Mutations in a minibinder against a DUF6922 domain-containing protein

Target sequence: MVERMLKPGDKLPKKLRSLFWDYDLEAIDLEEDKVLIIRRVLSRGSVEDLKWLRRTIGDEEIKGFLLKTKGRGIEKRRLRFYGVIFGLPDKKVREWLKDPSRRIWDERCRG

Starting binder, 63 residues: SREEREEAKRVLSEMGKDVDDVIQAIAEDEDNYYSIVLELSASYSYSVTRRVANYLLRMARNQ

Predicted complex (target, then binder):
């Protein structure tokens, strides 16, 4: 079995400081704060940040996060993009995008 | 398939893009796939975006 490159105690790249402006970046732990890291990158990250996330965390955990949260907190345009990139089930993504409960999120994230 | 190609041609032409140029660009650097998926998802439904994007990537990898 091939081990992941990510190790306990690994520090986040300094280029991610803008995404984690409200934290001490060096205090964020890749394993303990994984959900925070995934959420921030998917919600506000650049394509370069996403590529880093895929290399570091792996597609299966990112897909798991999206499936568990149903993409809540991620704007519709980003969610469509992730559905394609990660090969999420077409029916589920369509259902998430049509869910009336997203109206609250979409109005808050109107940019 | 022929149907997938015709859909991709039609969609990309609406965006001012040539399907074969896009396939070549992805084949040269798969980072271009991220760019085209972003553009597609901004203008088209999830189903259309997924079909066209999947076709483009498949063809690019078969270059």
């Amino acid at each position: 079995m091939v081990e992941r490159m990510l190790k306990p105690g690994d520090k986040l790249p300094k280029k991610l400081r803008s995404l984690f402006w409200d934290y001490d970046l060096e205090a964020i732990d890749l394993e303990e704060d994984k959900v925070l890291i995934i959420r921030r990158v998917l919600s506000r990250g650049s394509v370069e940040d996403l590529k880093w996330l895929r290399r570091t965390i792996g597609d299966e955990e990112i897909k798991g996060f999206l499936l568990k949260t149903k993409g809540r907190g991620i704007e519709k345009r980003r969610l469509r993009f992730y559905g394609v990139i990660f090969g999420l089930p077409d029916k589920k993504v369509r259902e998430w995008l049509k869910d009336p409960s997203r109206r609250i999120w979409d109005e808050r994230c109107r940019g | 398939s022929r149907e997938e190609r015709e859909e991709a041609k039609r969609v990309l032409s609406e965006m001012g893009k040539d399907v074969d140029d896009v396939i070549q660009a992805i084949a040269e650097d798969e980072d271009n796939y991220y760019s085209i998926v972003l553009e597609l998802s901004a203008s088209y439904s999830y189903s259309v975006t997924r079909r066209v994007a999947n076709y483009l990537l498949r063809m690019a990898r078969n270059q």

The site is a mostly helical surface on which the target's V47, L50, F81, V84 and I85 form a hydrophobic patch, bordered by K51, R54, R77 and R80. The binder's third helix lies across it, presenting Y33, Y34, V37, L38 and S41. From the fourth helix, the binder's Y46 and R50 reach toward a neighboring area around the target's G83, D90 and V93.

All structures and effects on binding described here are computed from modelled interfaces, and none is measured. Each mutant is made from the best design so far and compared with it. Mutations always refer to the binder.

The first mutant, V19I with R61K, gives a predicted gain. Both changes are conservative, in the second and fourth helices respectively, and neither position has a lasting contact with the target before or after. The binder's D31 stops packing against the target's K51, but the contacts do not explain the improvement. Both mutations are carried forward.

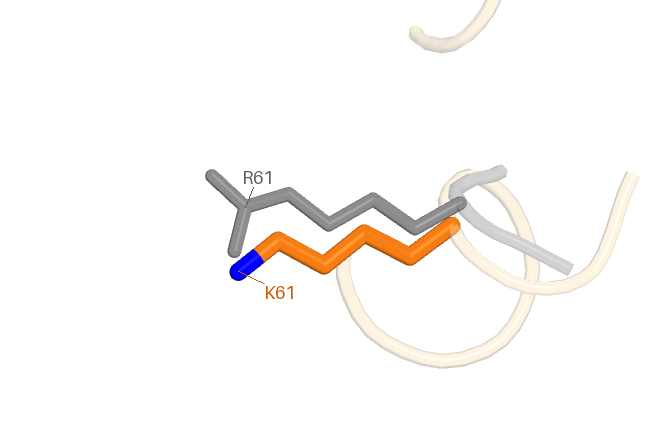
R61K, with no target residue near enough to draw; close-ups show the old side chain in gray, the new one in orange and target residues in blue. These views use one predicted model apiece and draw its polar contacts as dashes; the text follows the consensus of the predictions, so the two can differ.

A42V with Y46Q brings a large predicted loss, and the model cannot place the binder reliably. A42 only grazes the target's R77 and R80. Y46, however, rests against R80, G83, V84, D90, V93 and L97 and hydrogen bonds to the backbone of G83 and L88. Glutamine cannot supply the same broad ring surface, which makes it the likelier cause, though the valine may contribute.

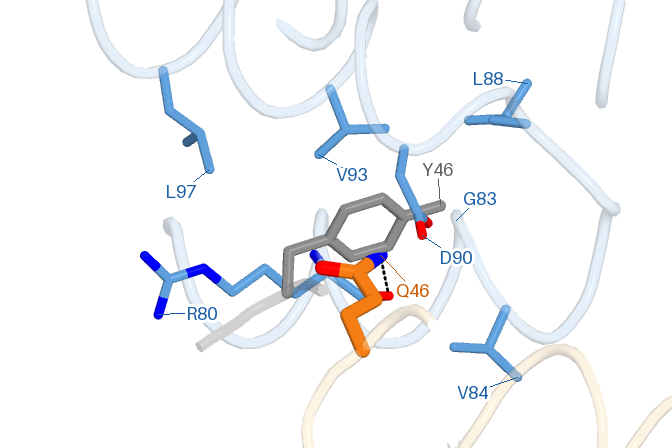
Y46Q with the target's R80, G83, V84, L88, D90, V93 and L97.

Y34H with S41T is predicted to be strongly deleterious, leaving the binding mode uncertain. Y34 lies against the target's V47, K51, F81 and I85 and hydrogen bonds to R54, while S41 sits against R80 and F81 and makes a backbone hydrogen bond with R80. Histidine is shorter and more polar than tyrosine, and threonine adds a branch close to the target, so either could be responsible.

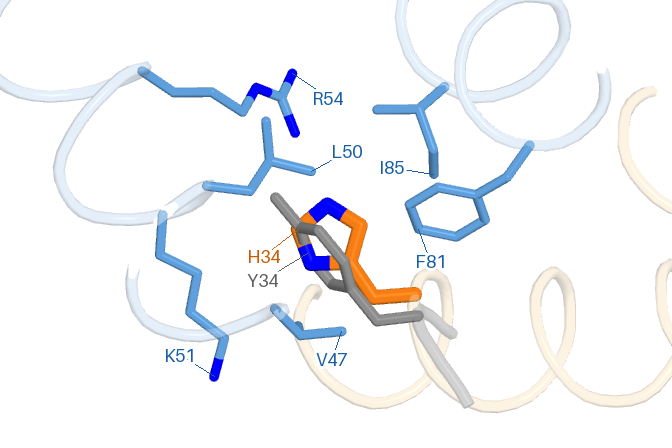
Y34H with the target's V47, L50, K51, R54, F81 and I85.

For Y34W with S45N, the result is a predicted loss. Tryptophan keeps the tyrosine's packing partners and also touches the target's L50 and R54, but the hydrogen bond to R54 disappears. Loop position 45 only brushes R80 with either side chain. Farther away, the binder's Y46 loses its hydrogen bonds to G83 and L88 and its contact with V84, suggesting that the extra ring surface does not make up for a poorer fit overall.

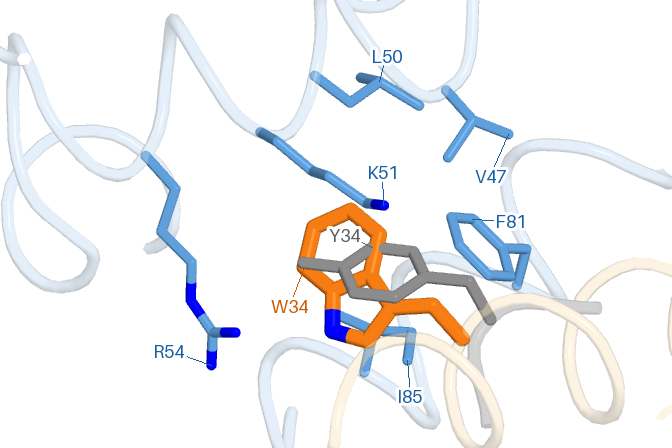
Y34W with the target's V47, L50, K51, R54, F81 and I85.

Combining Y33N and R50L produces a large predicted loss, with no dependable model of the complex. The binder's Y33 covers the target's I85, and R50 forms a salt bridge with the target's D90. The mutant shrinks a hydrophobic contact and removes a charge pair at once, and their effects cannot be separated.

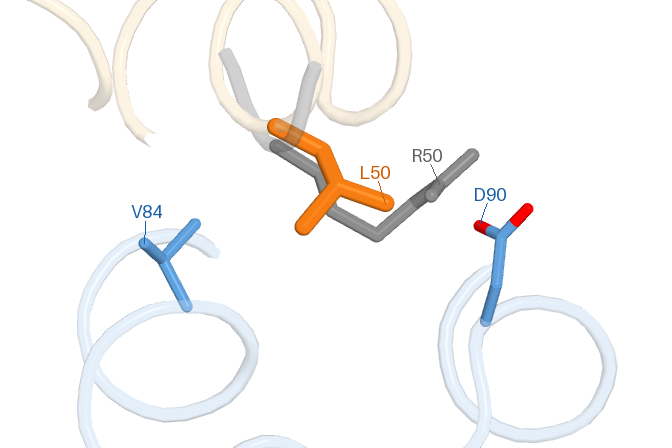
R50L with the target's V84 and D90.

L38Q with Y46R is predicted to be highly deleterious, and the binder finds no well-defined position. Glutamine puts a polar group where L38 meets the target's F81. Arginine could in principle pair with D90, but it is a flexible, charged substitute for a ring that also lies against V93 and L97. Both changes plausibly weaken nonpolar packing.

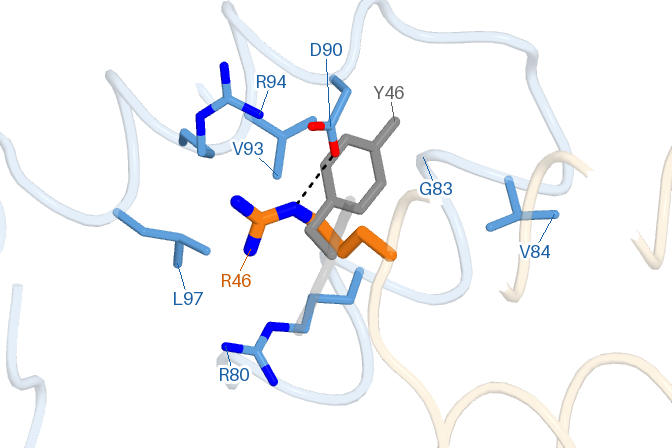
Y46R with the target's R80, G83, V84, D90, V93, R94 and L97.

A large predicted loss follows from S43K with R50A. Position 43 makes no persistent target contact as serine or lysine. Alanine at 50 gives up the packing and salt bridge with the target's D90 for a faint touch on V84, and the binder's S41 loses contact with F81. The missing salt bridge is the most direct explanation, consistent with the mutant containing R50L, although neither changes R50 alone.

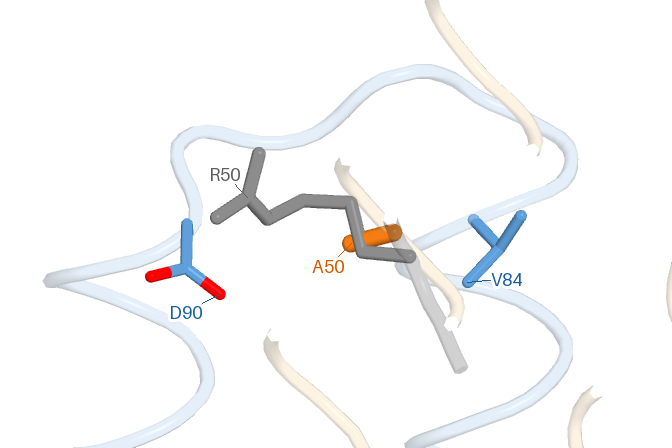
R50A with the target's V84 and D90.

T49W on its own is predicted to be strongly deleterious. Threonine at this fourth-helix position only skims the target's V84, whereas tryptophan packs against both R80 and V84. New interactions appear between the binder's E30 and the target's R54, and between Y46 and D90, but the binder's V37 loses V84 and I85. The large ring probably wedges the third helix away from part of the hydrophobic patch, at a cost the new contacts do not repay.

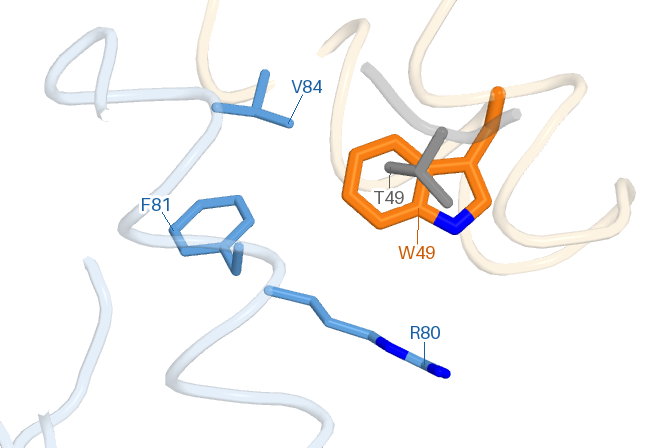
T49W with the target's R80, F81 and V84.

With S47Y and A53M, the predicted loss is large and the docking becomes unreliable. Both original residues are small and lie at the fringe of the interface, S47 near the target's D90 and R94, and A53 near V84. Crowding by one or both larger side chains is a reasonable guess, since a light contact need not mean there is room to fill.

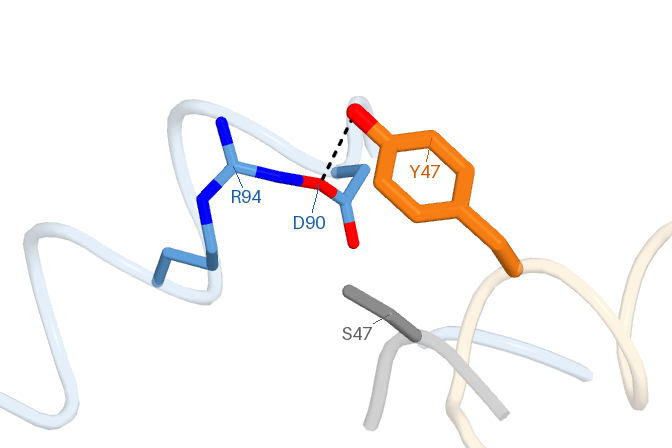
S47Y with the target's D90 and R94.

Pairing S41T with T49W also gives a large predicted loss. Threonine at 41 loses the serine's backbone hydrogen bond and packing with the target's R80, and retains only a glancing contact with F81. W49 now lies against R80, F81 and V84, while the binder's V37 again loses V84 and Y34 loses V47. Because T49W is already very unfavorable in the predictions, this mutant says little about the separate cost of S41T.

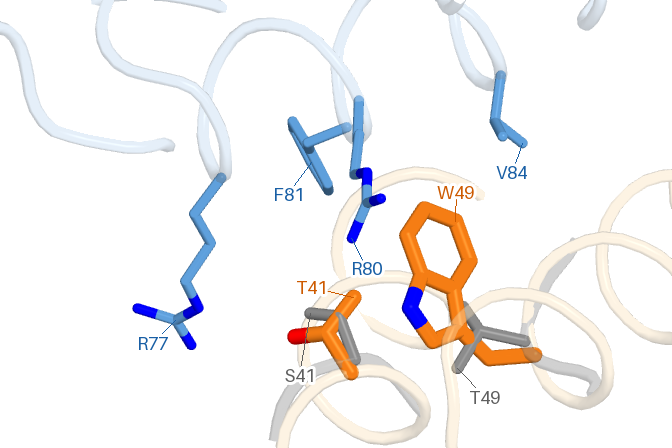
S41T and T49W, with the old binder laid onto the new pose, beside the target's R77, R80, F81 and V84.

L38Y with S41A is predicted to be beneficial. Tyrosine takes over the leucine's contact with the target's F81. Alanine keeps the serine's packing against R80 and F81 as well as the backbone hydrogen bond with R80, so that bond does not need the serine hydroxyl. The partners are unchanged, but an aromatic ring and a small nonpolar side chain may suit the surroundings of F81 better. Neither mutation can be credited alone, and both join the best design so far.

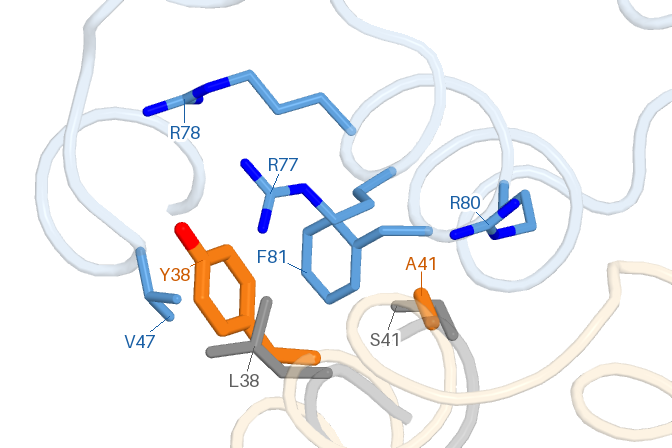
S41A and L38Y with the target's V47, R77, R78, R80 and F81.

D20E is predicted to be neutral. This second-helix position keeps its negative charge and stays clear of the target with either side chain. The design retains D20.

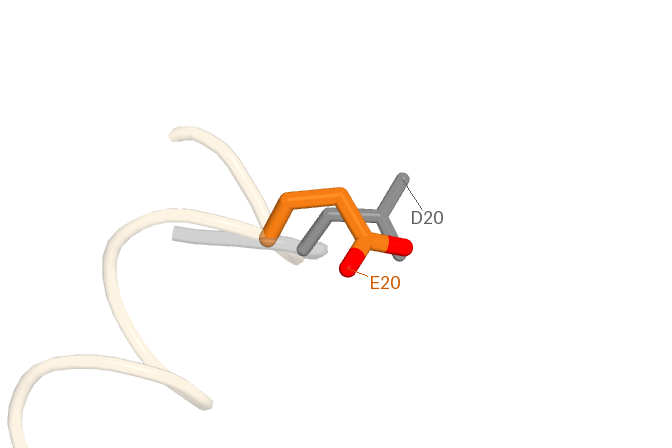
D20E, with no target residue near enough to draw.

T49V yields a predicted gain. Valine is about the size of threonine, with a methyl in place of the hydroxyl, and it too only skims the target's V84. The contact changes lie elsewhere: the binder's Y38 gains packing and a backbone hydrogen bond with R77, and A41 trades its packing against R80 for R77. A compact nonpolar residue may suit the neighborhood of V84 and let the third helix settle, without the crowding inferred for tryptophan. V49 is carried forward.

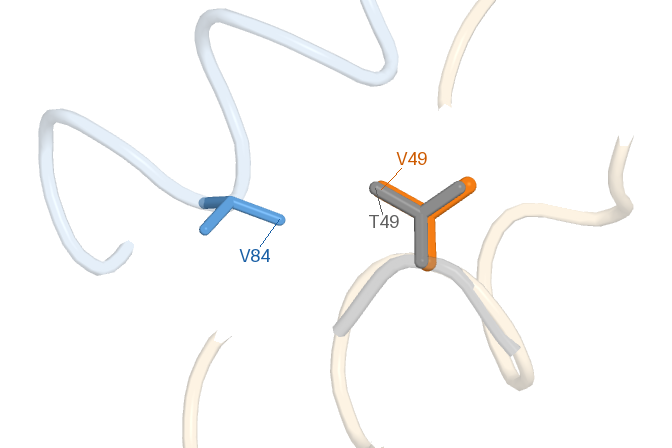
T49V with the target's V84.

Y34E with Y38E is predicted to be severely deleterious, and no trustworthy arrangement of the two proteins emerges. Glutamates might seem a good match for the target's nearby K51, R54 and R77. Yet both tyrosines contact F81, and Y34 also covers V47, L50 and I85, so the mutant probably strips away packing while bringing charge against a hydrophobic surface.

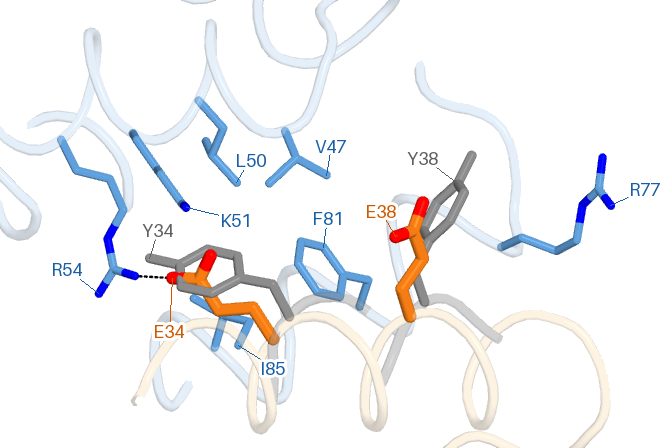
Y34E and Y38E with the target's V47, L50, K51, R54, R77, F81 and I85.

A42E with V49Y leads to a large predicted loss. Glutamate loses the alanine's contact with the target's R77 and forms no lasting salt bridge in its place. Tyrosine presses more fully against V84 than valine does, and the binder shifts. Its D31 swaps the target's K51 for R54, its E30 approaches the like-charged D59, Y34 loses V47, and Y38 loses its hydrogen bond with R77. This fits the idea that position 49 has little room for a ring, though A42E may share the blame.

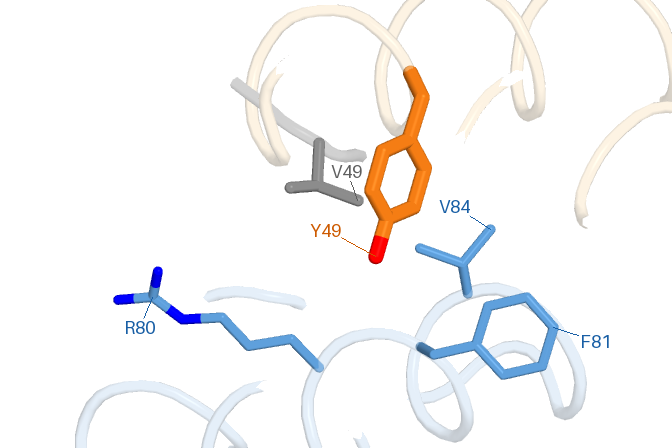
V49Y with the target's R80, F81 and V84.

The mutant carrying Y38Q and A41R shows a large predicted loss and cannot be positioned with any certainty. Both original residues lie against the target's R77 and F81. Glutamine removes an aromatic surface, while arginine brings a long, positive side chain into a close-fitting spot beside R77 and R80. Lost packing, crowding and charge repulsion are all plausible causes.

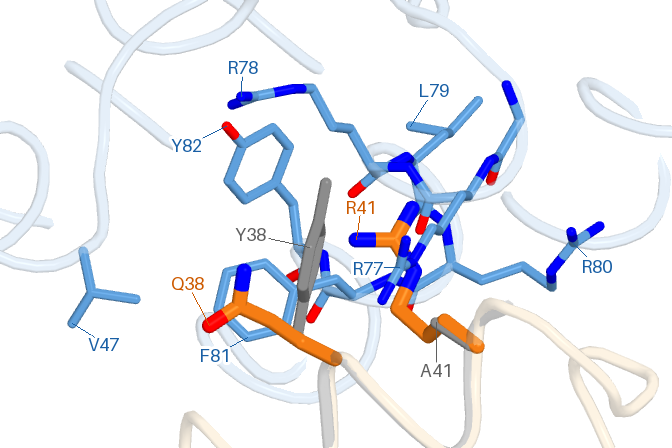
A41R and Y38Q, laid onto the earlier design's pose, with the target's V47, K76, R77, R78, L79, R80, F81 and Y82.

Y38F with A53V is predicted to be strongly deleterious. Phenylalanine keeps the contact with the target's F81 but loses the packing and hydrogen bond with R77, and the binder's A41 and A42 lose R77 too. V53 sits more firmly against V84 than alanine does, and other contacts appear with R80, V84 and I85. The binder seems to tip away from R77, though the missing hydroxyl and the added bulk at 53 could each cause this.

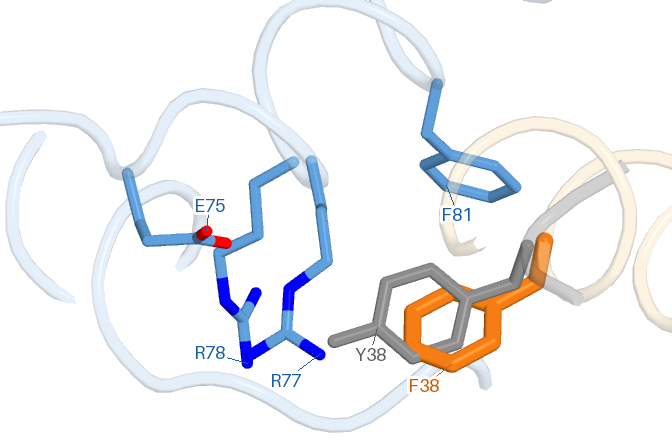
Y38F with the target's E75, R77, R78 and F81.

Y34F alone causes a large predicted loss. The ring retains its contacts with the target's V47, L50, K51, F81 and I85, and even touches R54, but without the hydroxyl it cannot hydrogen bond to that arginine. This is the clearest sign that the bond matters. It agrees with the mutant containing Y34W, which also loses the bond, although the contacts do not explain why that earlier predicted loss is smaller.

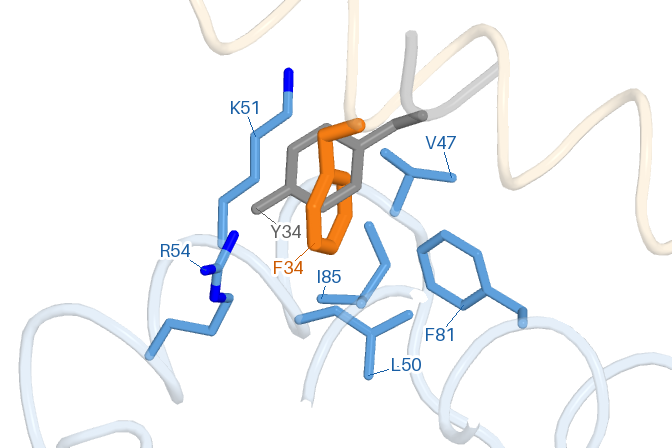
Y34F with the target's V47, L50, K51, R54, F81 and I85.

For Y34S with V37M, the predicted loss is large, and the binder's placement is unresolved. Serine has a hydroxyl, but it lacks the ring and is probably too short to reach the target's R54. Methionine also lengthens a side chain that already fits against F81 and V84. Given the other results at 34, losing the tyrosine could suffice, so the effect of V37M remains unknown.

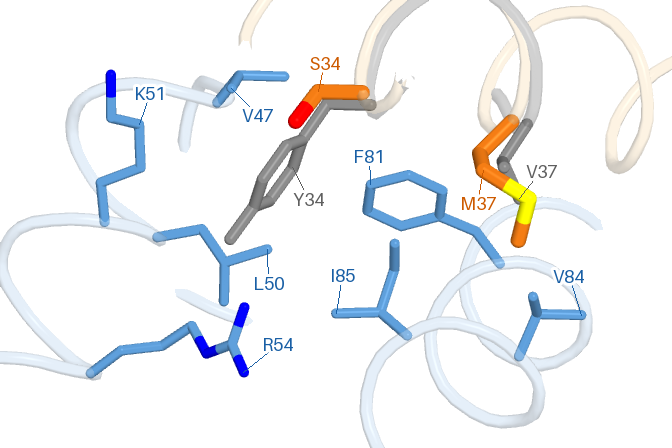
Y34S and V37M, laid onto the earlier design's pose, with the target's V47, L50, K51, R54, F81, V84 and I85.

The best design overall carries V19I, L38Y, S41A, T49V and R61K. It shows a large predicted gain over the starting binder, and its interface is modelled with confidence.

Final sequence: SREEREEAKRVLSEMGKDIDDVIQAIAEDEDNYYSIVYELAASYSYSVVRRVANYLLRMAKNQ

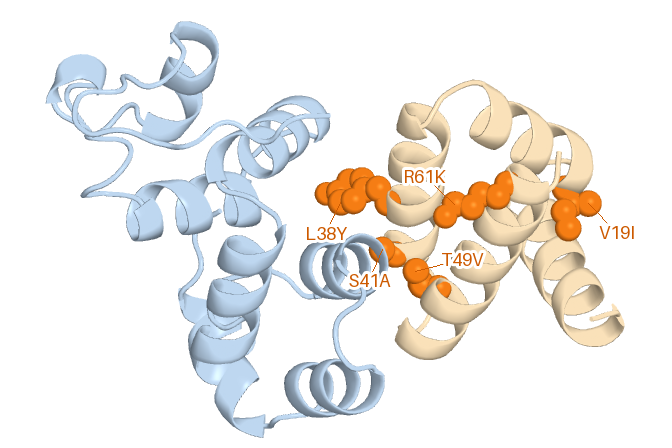
The whole final complex, with the target in pale blue, the binder in pale orange and side chains that differ from the start as orange spheres.

For this target, the predictions favor aromatic residues that combine packing with a hydrogen bond. The best-supported is the binder's Y34, which covers the hydrophobic patch and bonds to the target's R54. Y38 spans R77 and F81, and Y46 lies between R80, D90, V93 and L97 while bonding to the backbone of G83. The binder's Y33 and V37 complete the cover over I85, F81 and V84, and its R50 and D31 pair with the target's D90 and K51. Apart from Y34, these preferences rest on paired mutations or, for D31, on modelled contacts alone.

Around those anchors, the predictions favor compact side chains: alanine at 41 and 42 beside the target's R77, valine at 49 beside V84, and, more tentatively, the original serine at 47 and alanine at 53. They argue against rings at 49, polar or charged replacements for the interface tyrosines, removal of the Y34 hydroxyl and loss of the salt bridge to D90. Added bulk deserves particular caution, because a mutation can make new contacts of its own while disturbing the fit of the rest of the binder.